Interviewer: The target is a DUF1722 domain-containing protein from Staphylococcus, possibly just one domain of it, and the binder is an antibody Fv.

Target sequence: MMNNDVEIEIIQQKIQYALNKQPSKGSIINAYCHMWGYFKKISTEQEKQLFKKLKTDFENHIITEKVLIDFIKKLADLYEVTYLKQSTIINKAHLNE

Starting antibody: VH: EVQLVESGGGLVQPGGSLRLSCVASGLTLSKYAMSWVRQAPGKGLEWVSAISDYGGLTYYSDSVKGRFTISRDSSMNTLYLQMDSLRVEDTAVYFCARPLSGSGSSSGSIKNPFDYWGQGTLVTVSS VL: QSVVTQPPSVSAAPGQKVTISCSGGSFENKYFGVSWYQQLPGTAPKLLIYDNNKRPSGIPDRFSGSKSGTSATLDITGLQTGDEADYYCGTSGSIRNLHVFGGGTKLTVL

Backbone model:
């Protein structure tokens, strides 16, 4: 079982992979949705709504992929810290591909 | 040069409502995460609520969730705390505060320590 | 659990060194940086230390911080009567309590 530091590193590596591949819009959206799966069960309703809005805004060329990546990094910081540092809470984060 | 000025505190009965304001100068509020922190008379600091920089995500301590609403108005460069269903335990000086920016990995993190504070506004909830 | 504990008071003479302690179970994790605030009587808190041992611009180096294990300390050297204040440590917490503060330590300069 990987610890939360490793899970964050995996998320960051998947983000960097998407950036390095010079990817299509569809490839970026697939990576974004895949990373979101890590947070879907633990996120607030506001965070879910923002996920959907940013996806739509990126699809419509209103924002760049940097905004999507920054949002995922902020969630990783928020929930990794919250989740890992409570000694009695079982880590339920999933490893995603 | 950065200045945060709170207002709207006062005396209110239990069950009543108040809206606090925090007017910023020397910074554009919508670019930063912001928090309300309170201090009961003679007591320590307690985090109350926060709003994120991007997306306007809001977070609340368990003691106030469902009763308080944090918001901001970018055109007025003002942060608000709407306080409803006030209790005697809510009696405190309320500060608005800005998390330190540009210091960590995810600069502007809502969890960063506070480098700017207003002077505070006193809320007294008493029958 | 996000409990952060400080002694209620400390005292020392002008010119001396004082150490204010702060403990928290989360401090063992490298992602939980410790901050320190000074609150002079009747004023808002002022950030002295962040990320365990870093000083914001304008904070003199006679204020220093450290963290080891579950413990963090604030050291103040060359004590001045103007240092008499309440000192709070803090760290990040959960989404239901994003900022966790210690109960504060009153420093008396005798």
């Amino acid at each position: 079982m990987m610890n939360n530091d490793v899970e964050i590193e995996i998320i960051q590596q998947k983000i960097q992979y998407a950036l390095n591949k010079q990817p299509s819009k569809g490839s970026i959206i697939n990576a974004y949705c895949h990373m979101w799966g890590y947070f879907k069960k633990i996120s607030t309703e506001q965070e879910k709504q923002l996920f959907k809005k940013l996806k739509t805004d990126f699809e419509n060329h209103i924002i760049t992929e940097k905004v999507l990546i920054d949002f995922i990094k902020k969630l990783a910081d928020l929930y990794e810290v919250t989740y890992l540092k409570q000694s009695t809470i079982i880590n339920k984060a999933h490893l995603n591909e | 040069e950065v200045q945060l000025v709170e207002s709207g505190g006062g005396l209110v009965q239990p069950g009543g409502s108040l809206r606090l304001s925090c007017v910023a100068s020397g910074l554009t509020l919508s670019k930063y995460a912001m928090s309300w922190v309170r201090q009961a008379p003679g007591k320590g600091l307690e985090w109350v609520s926060a709003i994120s920089d991007y997306g306007g995500l809001t977070y609340y301590s368990d003691s106030v969730k469902g009763r308080f609403t944090i918001s901001r108005d970018s055109s007025m460069n003002t942060l608000y705390l709407q306080m409803d269903s006030l209790r005697v335990e809510d009696t405190a000086v309320y500060f608005c505060a800005r998390p330190l920016s540009g210091s960590g990995s995810s600069s502007g993190s809502i969890k960063n320590p506070f480098d700017y504070w207003g002077q505070g506004t006193l809320v007294t909830v008493s029958s | 659990q996000s409990v952060v504990t400080q002694p209620p008071s400390v005292s020392a003479a002008p010119g001396q060194k004082v150490t204010i302690s702060c403990s928290g179970g989360s401090f063992e994790n490298k992602y939980f940086g410790v901050s320190w605030y000074q609150q002079l009587p009747g004023t808002a808190p002022k950030l002295l230390i962040y990320d365990n041992n870093k000083r914001p611009s304008g904070i003199p180096d006679r204020f220093s911080g450290s963290k080891s294990g579950t413990s963090a300390t604030l050291d103040i050297t060359g004590l001045q009567t103007g240092d008499e204040a309440d000192y709070y440590c803090g760290t990040s917490g959960s989404i239901r309590n994003l900022h966790v503060f210690g109960g504060g330590t009153k420093l008396t300069v005798l």

Where is the site?

Designer: It is mostly helical, mixing hydrophobic residues such as Leu50, Leu54 and Leu78 with charged ones such as Glu47, Lys74 and Asp77. Target residues carry no prefix, H: and L: mark the heavy and light chains, and numbering is sequential along each chain. Every structure and binding change here is a computational prediction, not an observation.

Interviewer: What does L:F32I do in CDR-L1?

Designer: This mutant is expected to be a stronger binder than the start. L:Phe32 has no stable contact with the target, and isoleucine only grazes Glu80, so the contacts explain little. It becomes the best design so far.

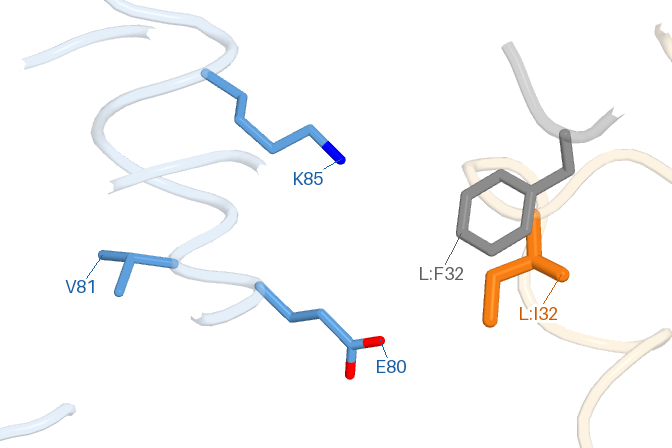
L:F32I near Glu80, Val81 and Lys85, with the old side chain gray, the new one orange and target residues blue. These views use one predicted model apiece and draw its polar contacts as dashes; a bond that most other predictions lack is treated as absent in the text.

Interviewer: And H:I110V, in CDR-H3?

Designer: We expect a weaker binder. Either side chain just brushes Leu78, but a hydrogen bond from L:Tyr31 to Gln86 disappears, suggesting an indirect effect. Isoleucine stays.

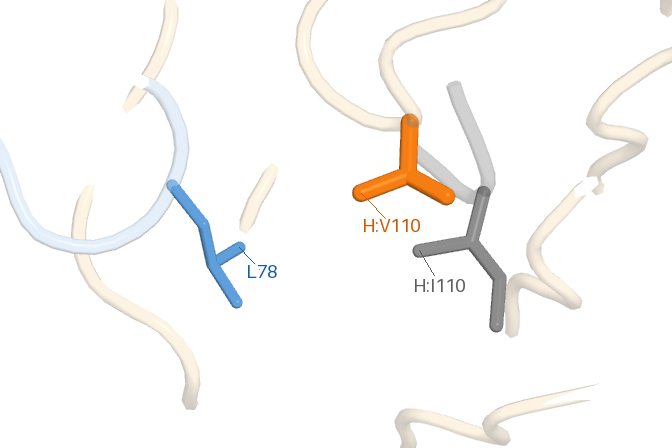
H:I110V beside Leu78.

Interviewer: What about H:L57F/H:K111R?

Designer: The pair is expected to make a far weaker binder. H:Leu57 in CDR-H2 lies against Gln46, Glu47 and Leu50, while H:Lys111 in CDR-H3 rests on Leu78, hydrogen-bonds to its backbone and forms a salt bridge with Glu80. The mutant has no reliable placement. Bulkier groups may not fit, but neither swap can be blamed individually.

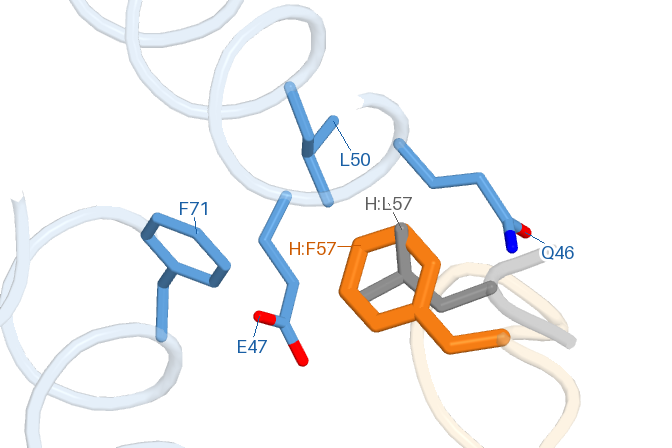
H:L57F with Gln46, Glu47, Leu50 and Phe71.

Interviewer: How does L:Y31K fare?

Designer: It is expected to bind about as well as the best design so far. L:Tyr31 touches Thr82 and hydrogen-bonds to Gln86, whereas lysine keeps only Thr82. That bond seems dispensable, but with no gain the swap is set aside.

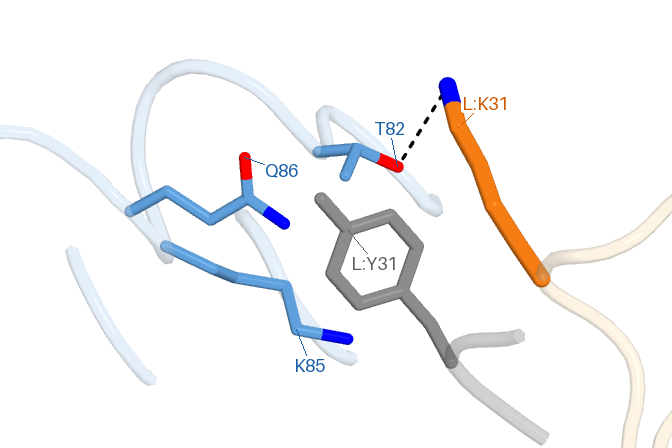
L:Y31K near Thr82, Lys85 and Gln86.

Interviewer: And L:S94G, in CDR-L3?

Designer: Predicted binding is essentially unchanged. Neither residue holds a contact with the target, and serine stays.

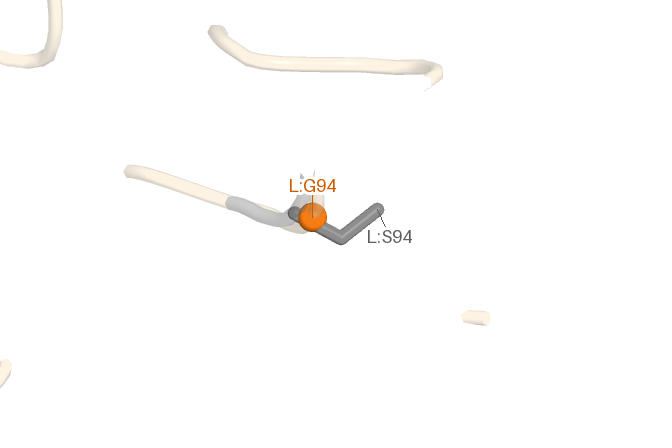
L:S94G, with no target residue close enough to draw.

Interviewer: What happens with H:Y59K, in CDR-H2?

Designer: A much weaker binder is expected. H:Tyr59 hydrogen-bonds to Glu47 and sits against both Glu47 and Leu78. With lysine, the complex cannot be modelled confidently. A positive charge might seem to suit glutamate, but it probably cannot replace a rigid ring that also covers leucine.

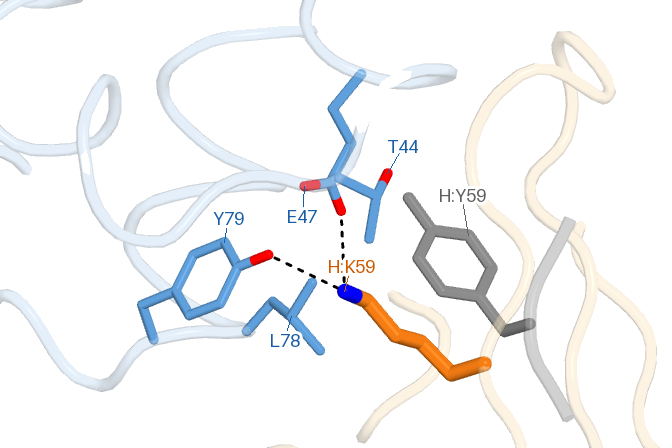
H:Y59K among Thr44, Glu47, Leu78 and Tyr79.

Interviewer: And H:Y54F, in the same loop?

Designer: That is expected to be a stronger binder. Tyrosine contacts Leu54 and Val67, and phenylalanine adds Leu50, Asp70, Phe71 and Lys74. Without a hydroxyl that is costly to bury, the ring can presumably settle further into this largely hydrophobic patch. This is now the best design so far.

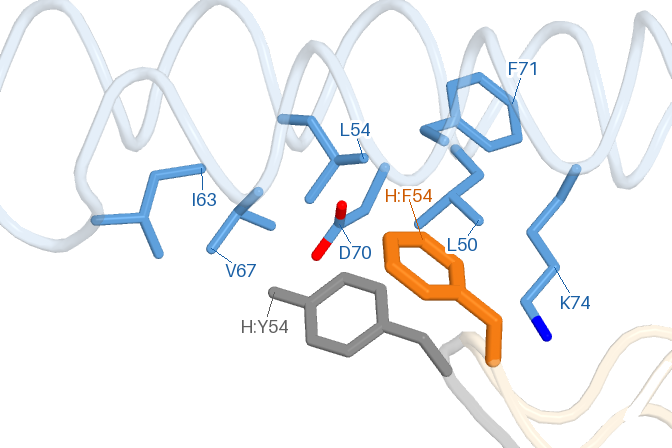
H:Y54F among Leu50, Leu54, Val67, Asp70, Phe71 and Lys74.

Interviewer: Next door, what does H:G55L do?

Designer: It is expected to give a weaker binder. Glycine scarcely reaches Leu50 and leucine packs against it, so the contacts don't account for the loss. The loop may need glycine's backbone freedom, and glycine stays.

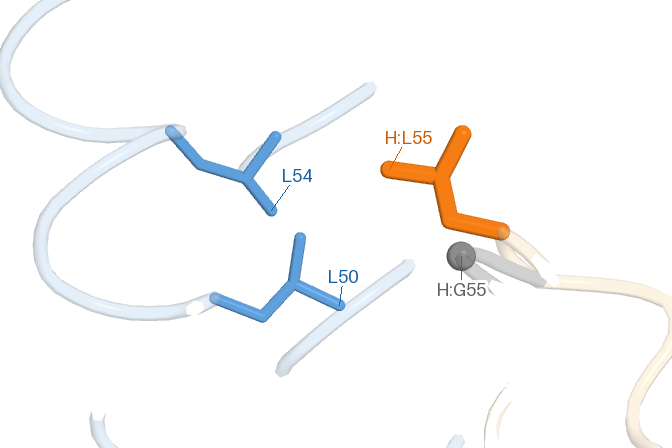
H:G55L near Leu50 and Leu54.

Interviewer: What about L:Y31K/L:I32Y?

Designer: Together they are expected to make a stronger binder. L:Tyr31 and L:Ile32 rest against Thr82 and Glu80, respectively. Their replacements both engage Asp77, L:Lys31 through a salt bridge and L:Tyr32 through a hydrogen bond, which suits a carboxylate. Lysine alone was neutral earlier, but tyrosine is never tried alone, so the credit stays with the pair. Both join the best design so far.

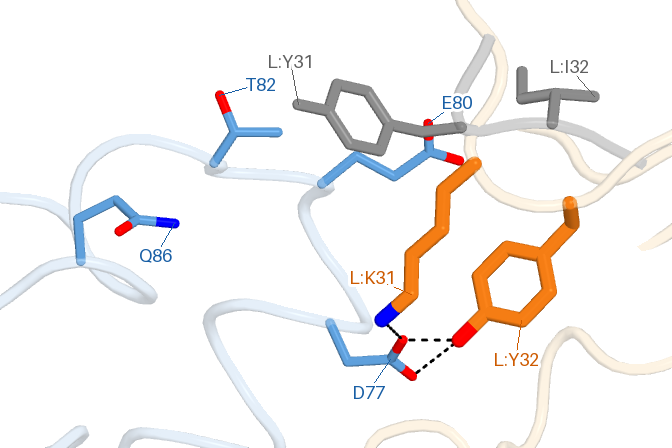
L:Y31K/L:I32Y near Asp77, Glu80, Thr82 and Gln86.

Interviewer: And L:N97T, in CDR-L3?

Designer: It should be an equally good binder. The position makes no lasting target contact either way, so asparagine remains.

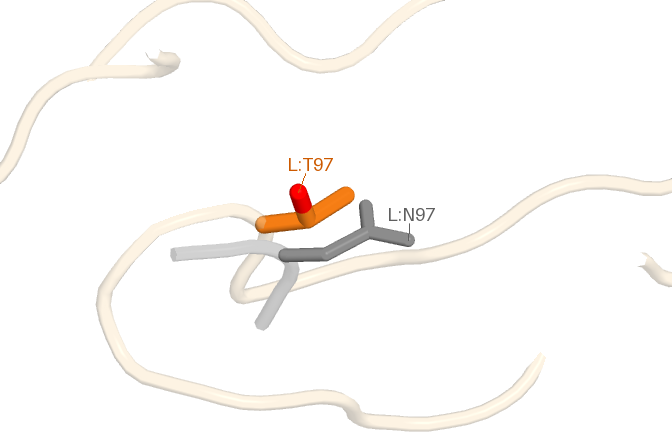
L:N97T, with no target residue near enough to show.

Interviewer: How about H:G56D, in CDR-H2?

Designer: No real change in binding is expected. Glycine and aspartate both only skim Gln46, so the charge apparently finds no partner. The swap is not kept.

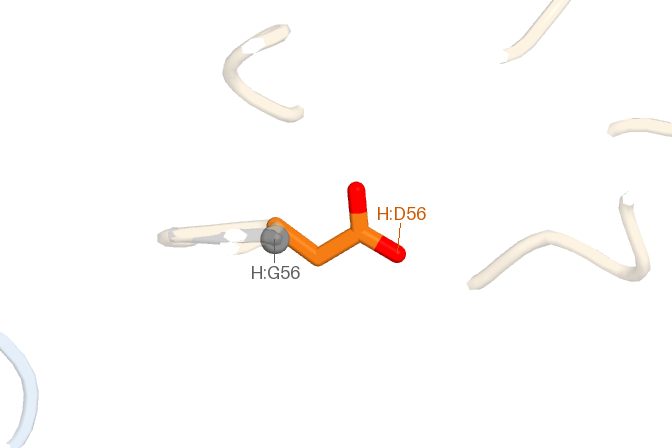
H:G56D, with no target residue within drawing range.

Interviewer: What comes of H:Y59N/L:Y32T?

Designer: This mutant is expected to be a far weaker binder. It removes the tyrosine serving Glu47 and Leu78 and the one bonding to Asp77, and no dependable pose emerges. The shorter polar side chains may lack the reach, though their effects cannot be separated.

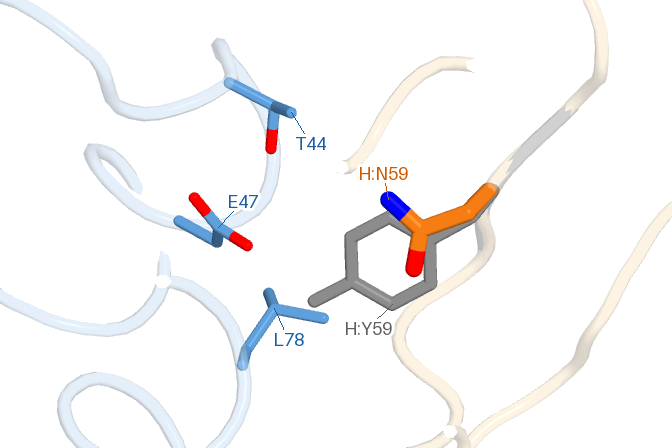
H:Y59N laid onto the earlier design's pose, with Thr44, Glu47 and Leu78.

Interviewer: And H:D53Y, in CDR-H2?

Designer: Here the expectation is a much weaker binder. H:Asp53 forms a salt bridge with Lys74, while tyrosine finds no steady partner. The antibody shifts, H:Phe54 loses Asp70, and L:Tyr32 loses its bond to Asp77. The charge pair probably helps position the whole interface.

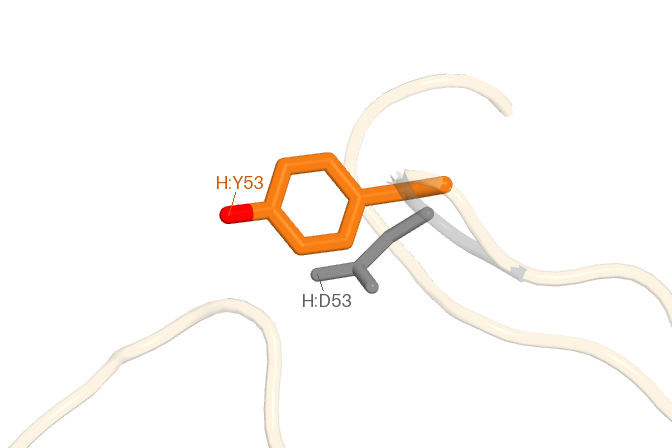
H:D53Y, with the old binder laid onto the new pose and no target residue close enough to draw.

Interviewer: What does H:I110G/L:I95L do?

Designer: It is expected to be a far weaker binder. Glycine gives up the light touch of H:Ile110 on Leu78, while leucine in CDR-L3 keeps the contacts of L:Ile95 with Leu78 and Tyr79. H:Ser106 gains a hydrogen bond to Lys74, but H:Ser109 loses one to Asp77. CDR-H3 may be rearranging, though either swap could contribute.

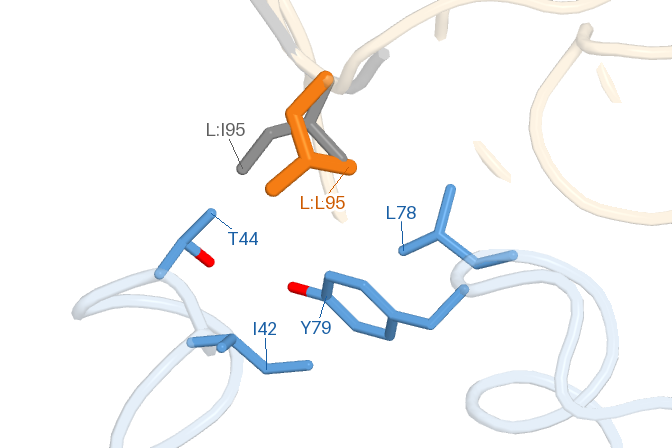
L:I95L with Ile42, Thr44, Leu78 and Tyr79.

Interviewer: And H:S106Y/H:S109I, both in CDR-H3?

Designer: We expect a much weaker binder. Tyrosine reaches Lys73 where serine had no stable contact, but isoleucine cannot make the hydrogen bond of H:Ser109 to Asp77. L:Tyr32 trades Asp77 for Glu80, and L:Lys31 gains a bond to the Asp77 backbone. H:Phe54 also loses Asp70, and H:Tyr59 no longer packs against Glu47. The new contacts apparently cannot offset this disruption, whichever swap causes it.

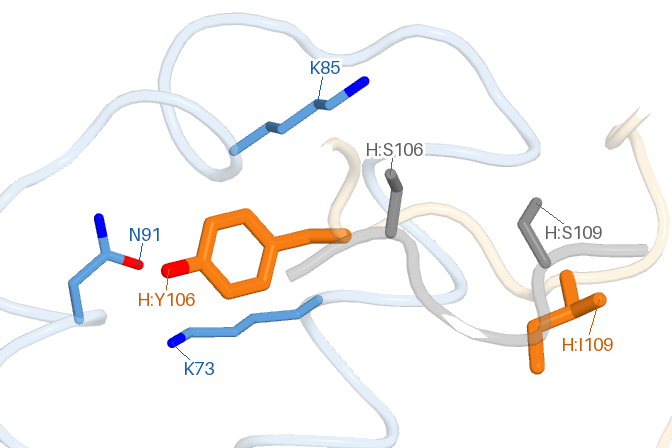
H:S106Y/H:S109I near Lys73, Lys85 and Asn91, with the old binder laid onto the new pose.

Interviewer: What about H:Y59R/L:Y32N?

Designer: A far weaker binder is expected. Arginine forms a salt bridge with Glu47 and a hydrogen bond to Tyr79, but lacks tyrosine's packing against Leu78. Asparagine drops the bond to Asp77 and merely grazes Glu80, and H:Ser109 and L:Lys31 let go of Asp77 too. A new salt bridge seems poor compensation, although the swaps are not separated.

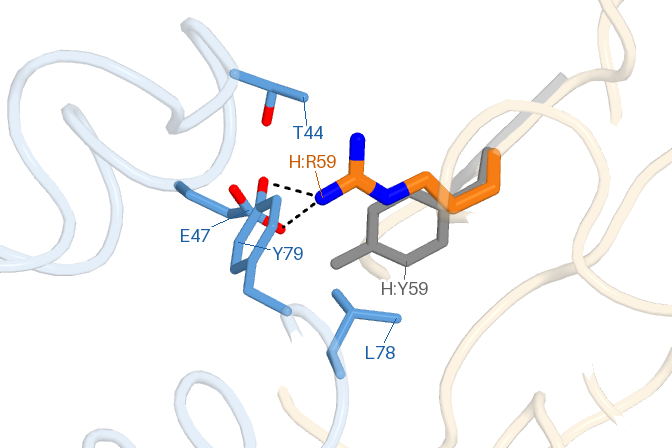
H:Y59R among Thr44, Glu47, Leu78 and Tyr79.

Interviewer: And L:S92N, in CDR-L3?

Designer: This is expected to be a weaker binder. Serine hydrogen-bonds to Glu80 and asparagine does not, while L:Lys31 and L:Tyr32 both lose Asp77. The small hydroxyl may help hold the neighboring loop in register, so it stays.

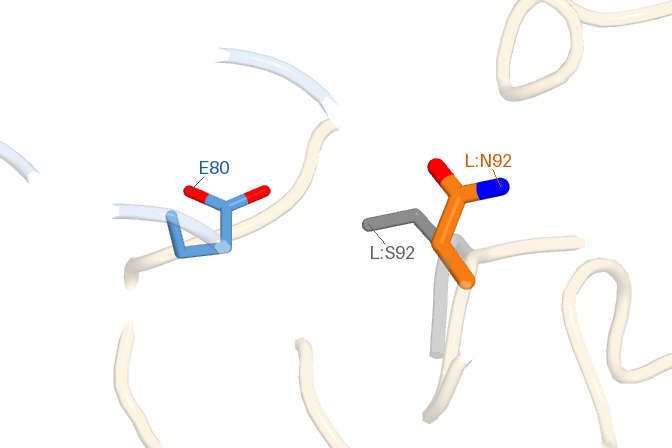
L:S92N beside Glu80.

Interviewer: What happens with H:F54V?

Designer: Valine is expected to make a weaker binder. Phenylalanine now spans Leu50, Leu54, Asp70, Phe71 and Lys74, and valine retains only Lys74. It is hydrophobic but probably too small to fill the patch.

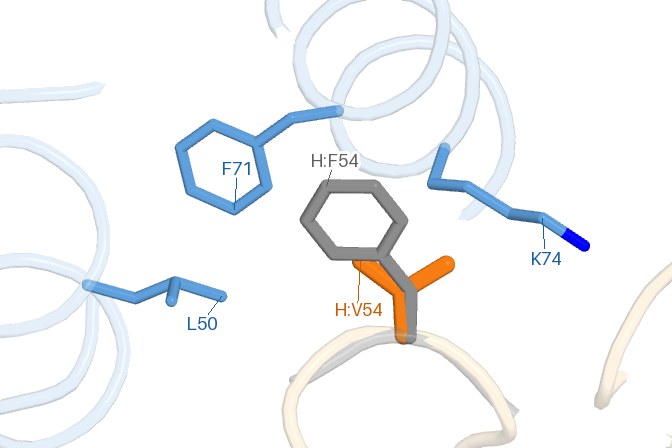
H:F54V near Leu50, Phe71 and Lys74, with the old binder laid onto the new pose.

Interviewer: Which design is best overall?

Designer: The one carrying H:Y54F/L:Y31K/L:F32Y relative to the start. It is expected to be a far stronger binder, and its interface is predicted with confidence.

Final antibody: VH: EVQLVESGGGLVQPGGSLRLSCVASGLTLSKYAMSWVRQAPGKGLEWVSAISDFGGLTYYSDSVKGRFTISRDSSMNTLYLQMDSLRVEDTAVYFCARPLSGSGSSSGSIKNPFDYWGQGTLVTVSS VL: QSVVTQPPSVSAAPGQKVTISCSGGSFENKKYGVSWYQQLPGTAPKLLIYDNNKRPSGIPDRFSGSKSGTSATLDITGLQTGDEADYYCGTSGSIRNLHVFGGGTKLTVL

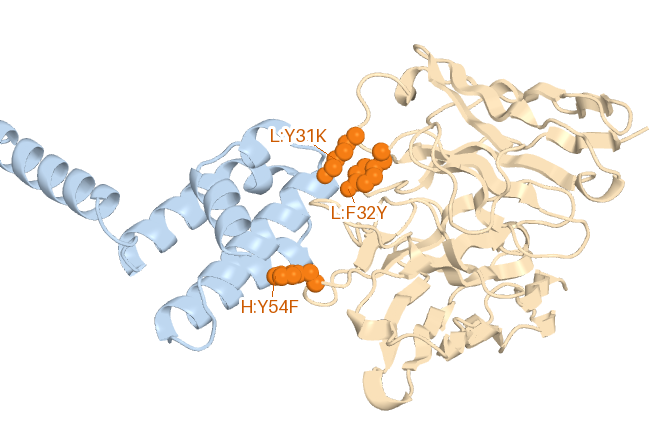
The final complex, with the target pale blue, the binder pale orange and side chains that differ from the start as orange spheres.

Interviewer: So what does this target want from a binder?

Designer: The predictions favor a large hydrophobic ring, H:Phe54, against Leu50, Leu54 and Phe71, with the acidic H:Asp53 paired to Lys74. They favor H:Tyr59, whose ring and hydroxyl serve Leu78 and Glu47 together. The acidic patch suits positive charges and hydroxyls: L:Lys31, L:Tyr32 and H:Ser109 at Asp77, and H:Lys111 and L:Ser92 at Glu80. H:Leu57 and L:Ile95 supply aliphatic packing and H:Thr58 bonds to Gln46, though none of those three is tested alone.

The predictions argue against shrinking H:Phe54 or H:Ile110, putting leucine at H:Gly55, replacing H:Tyr59 or H:Asp53, and disturbing the bonds around Asp77. A new contact is of little predicted value when it costs the ones that hold the antibody in place.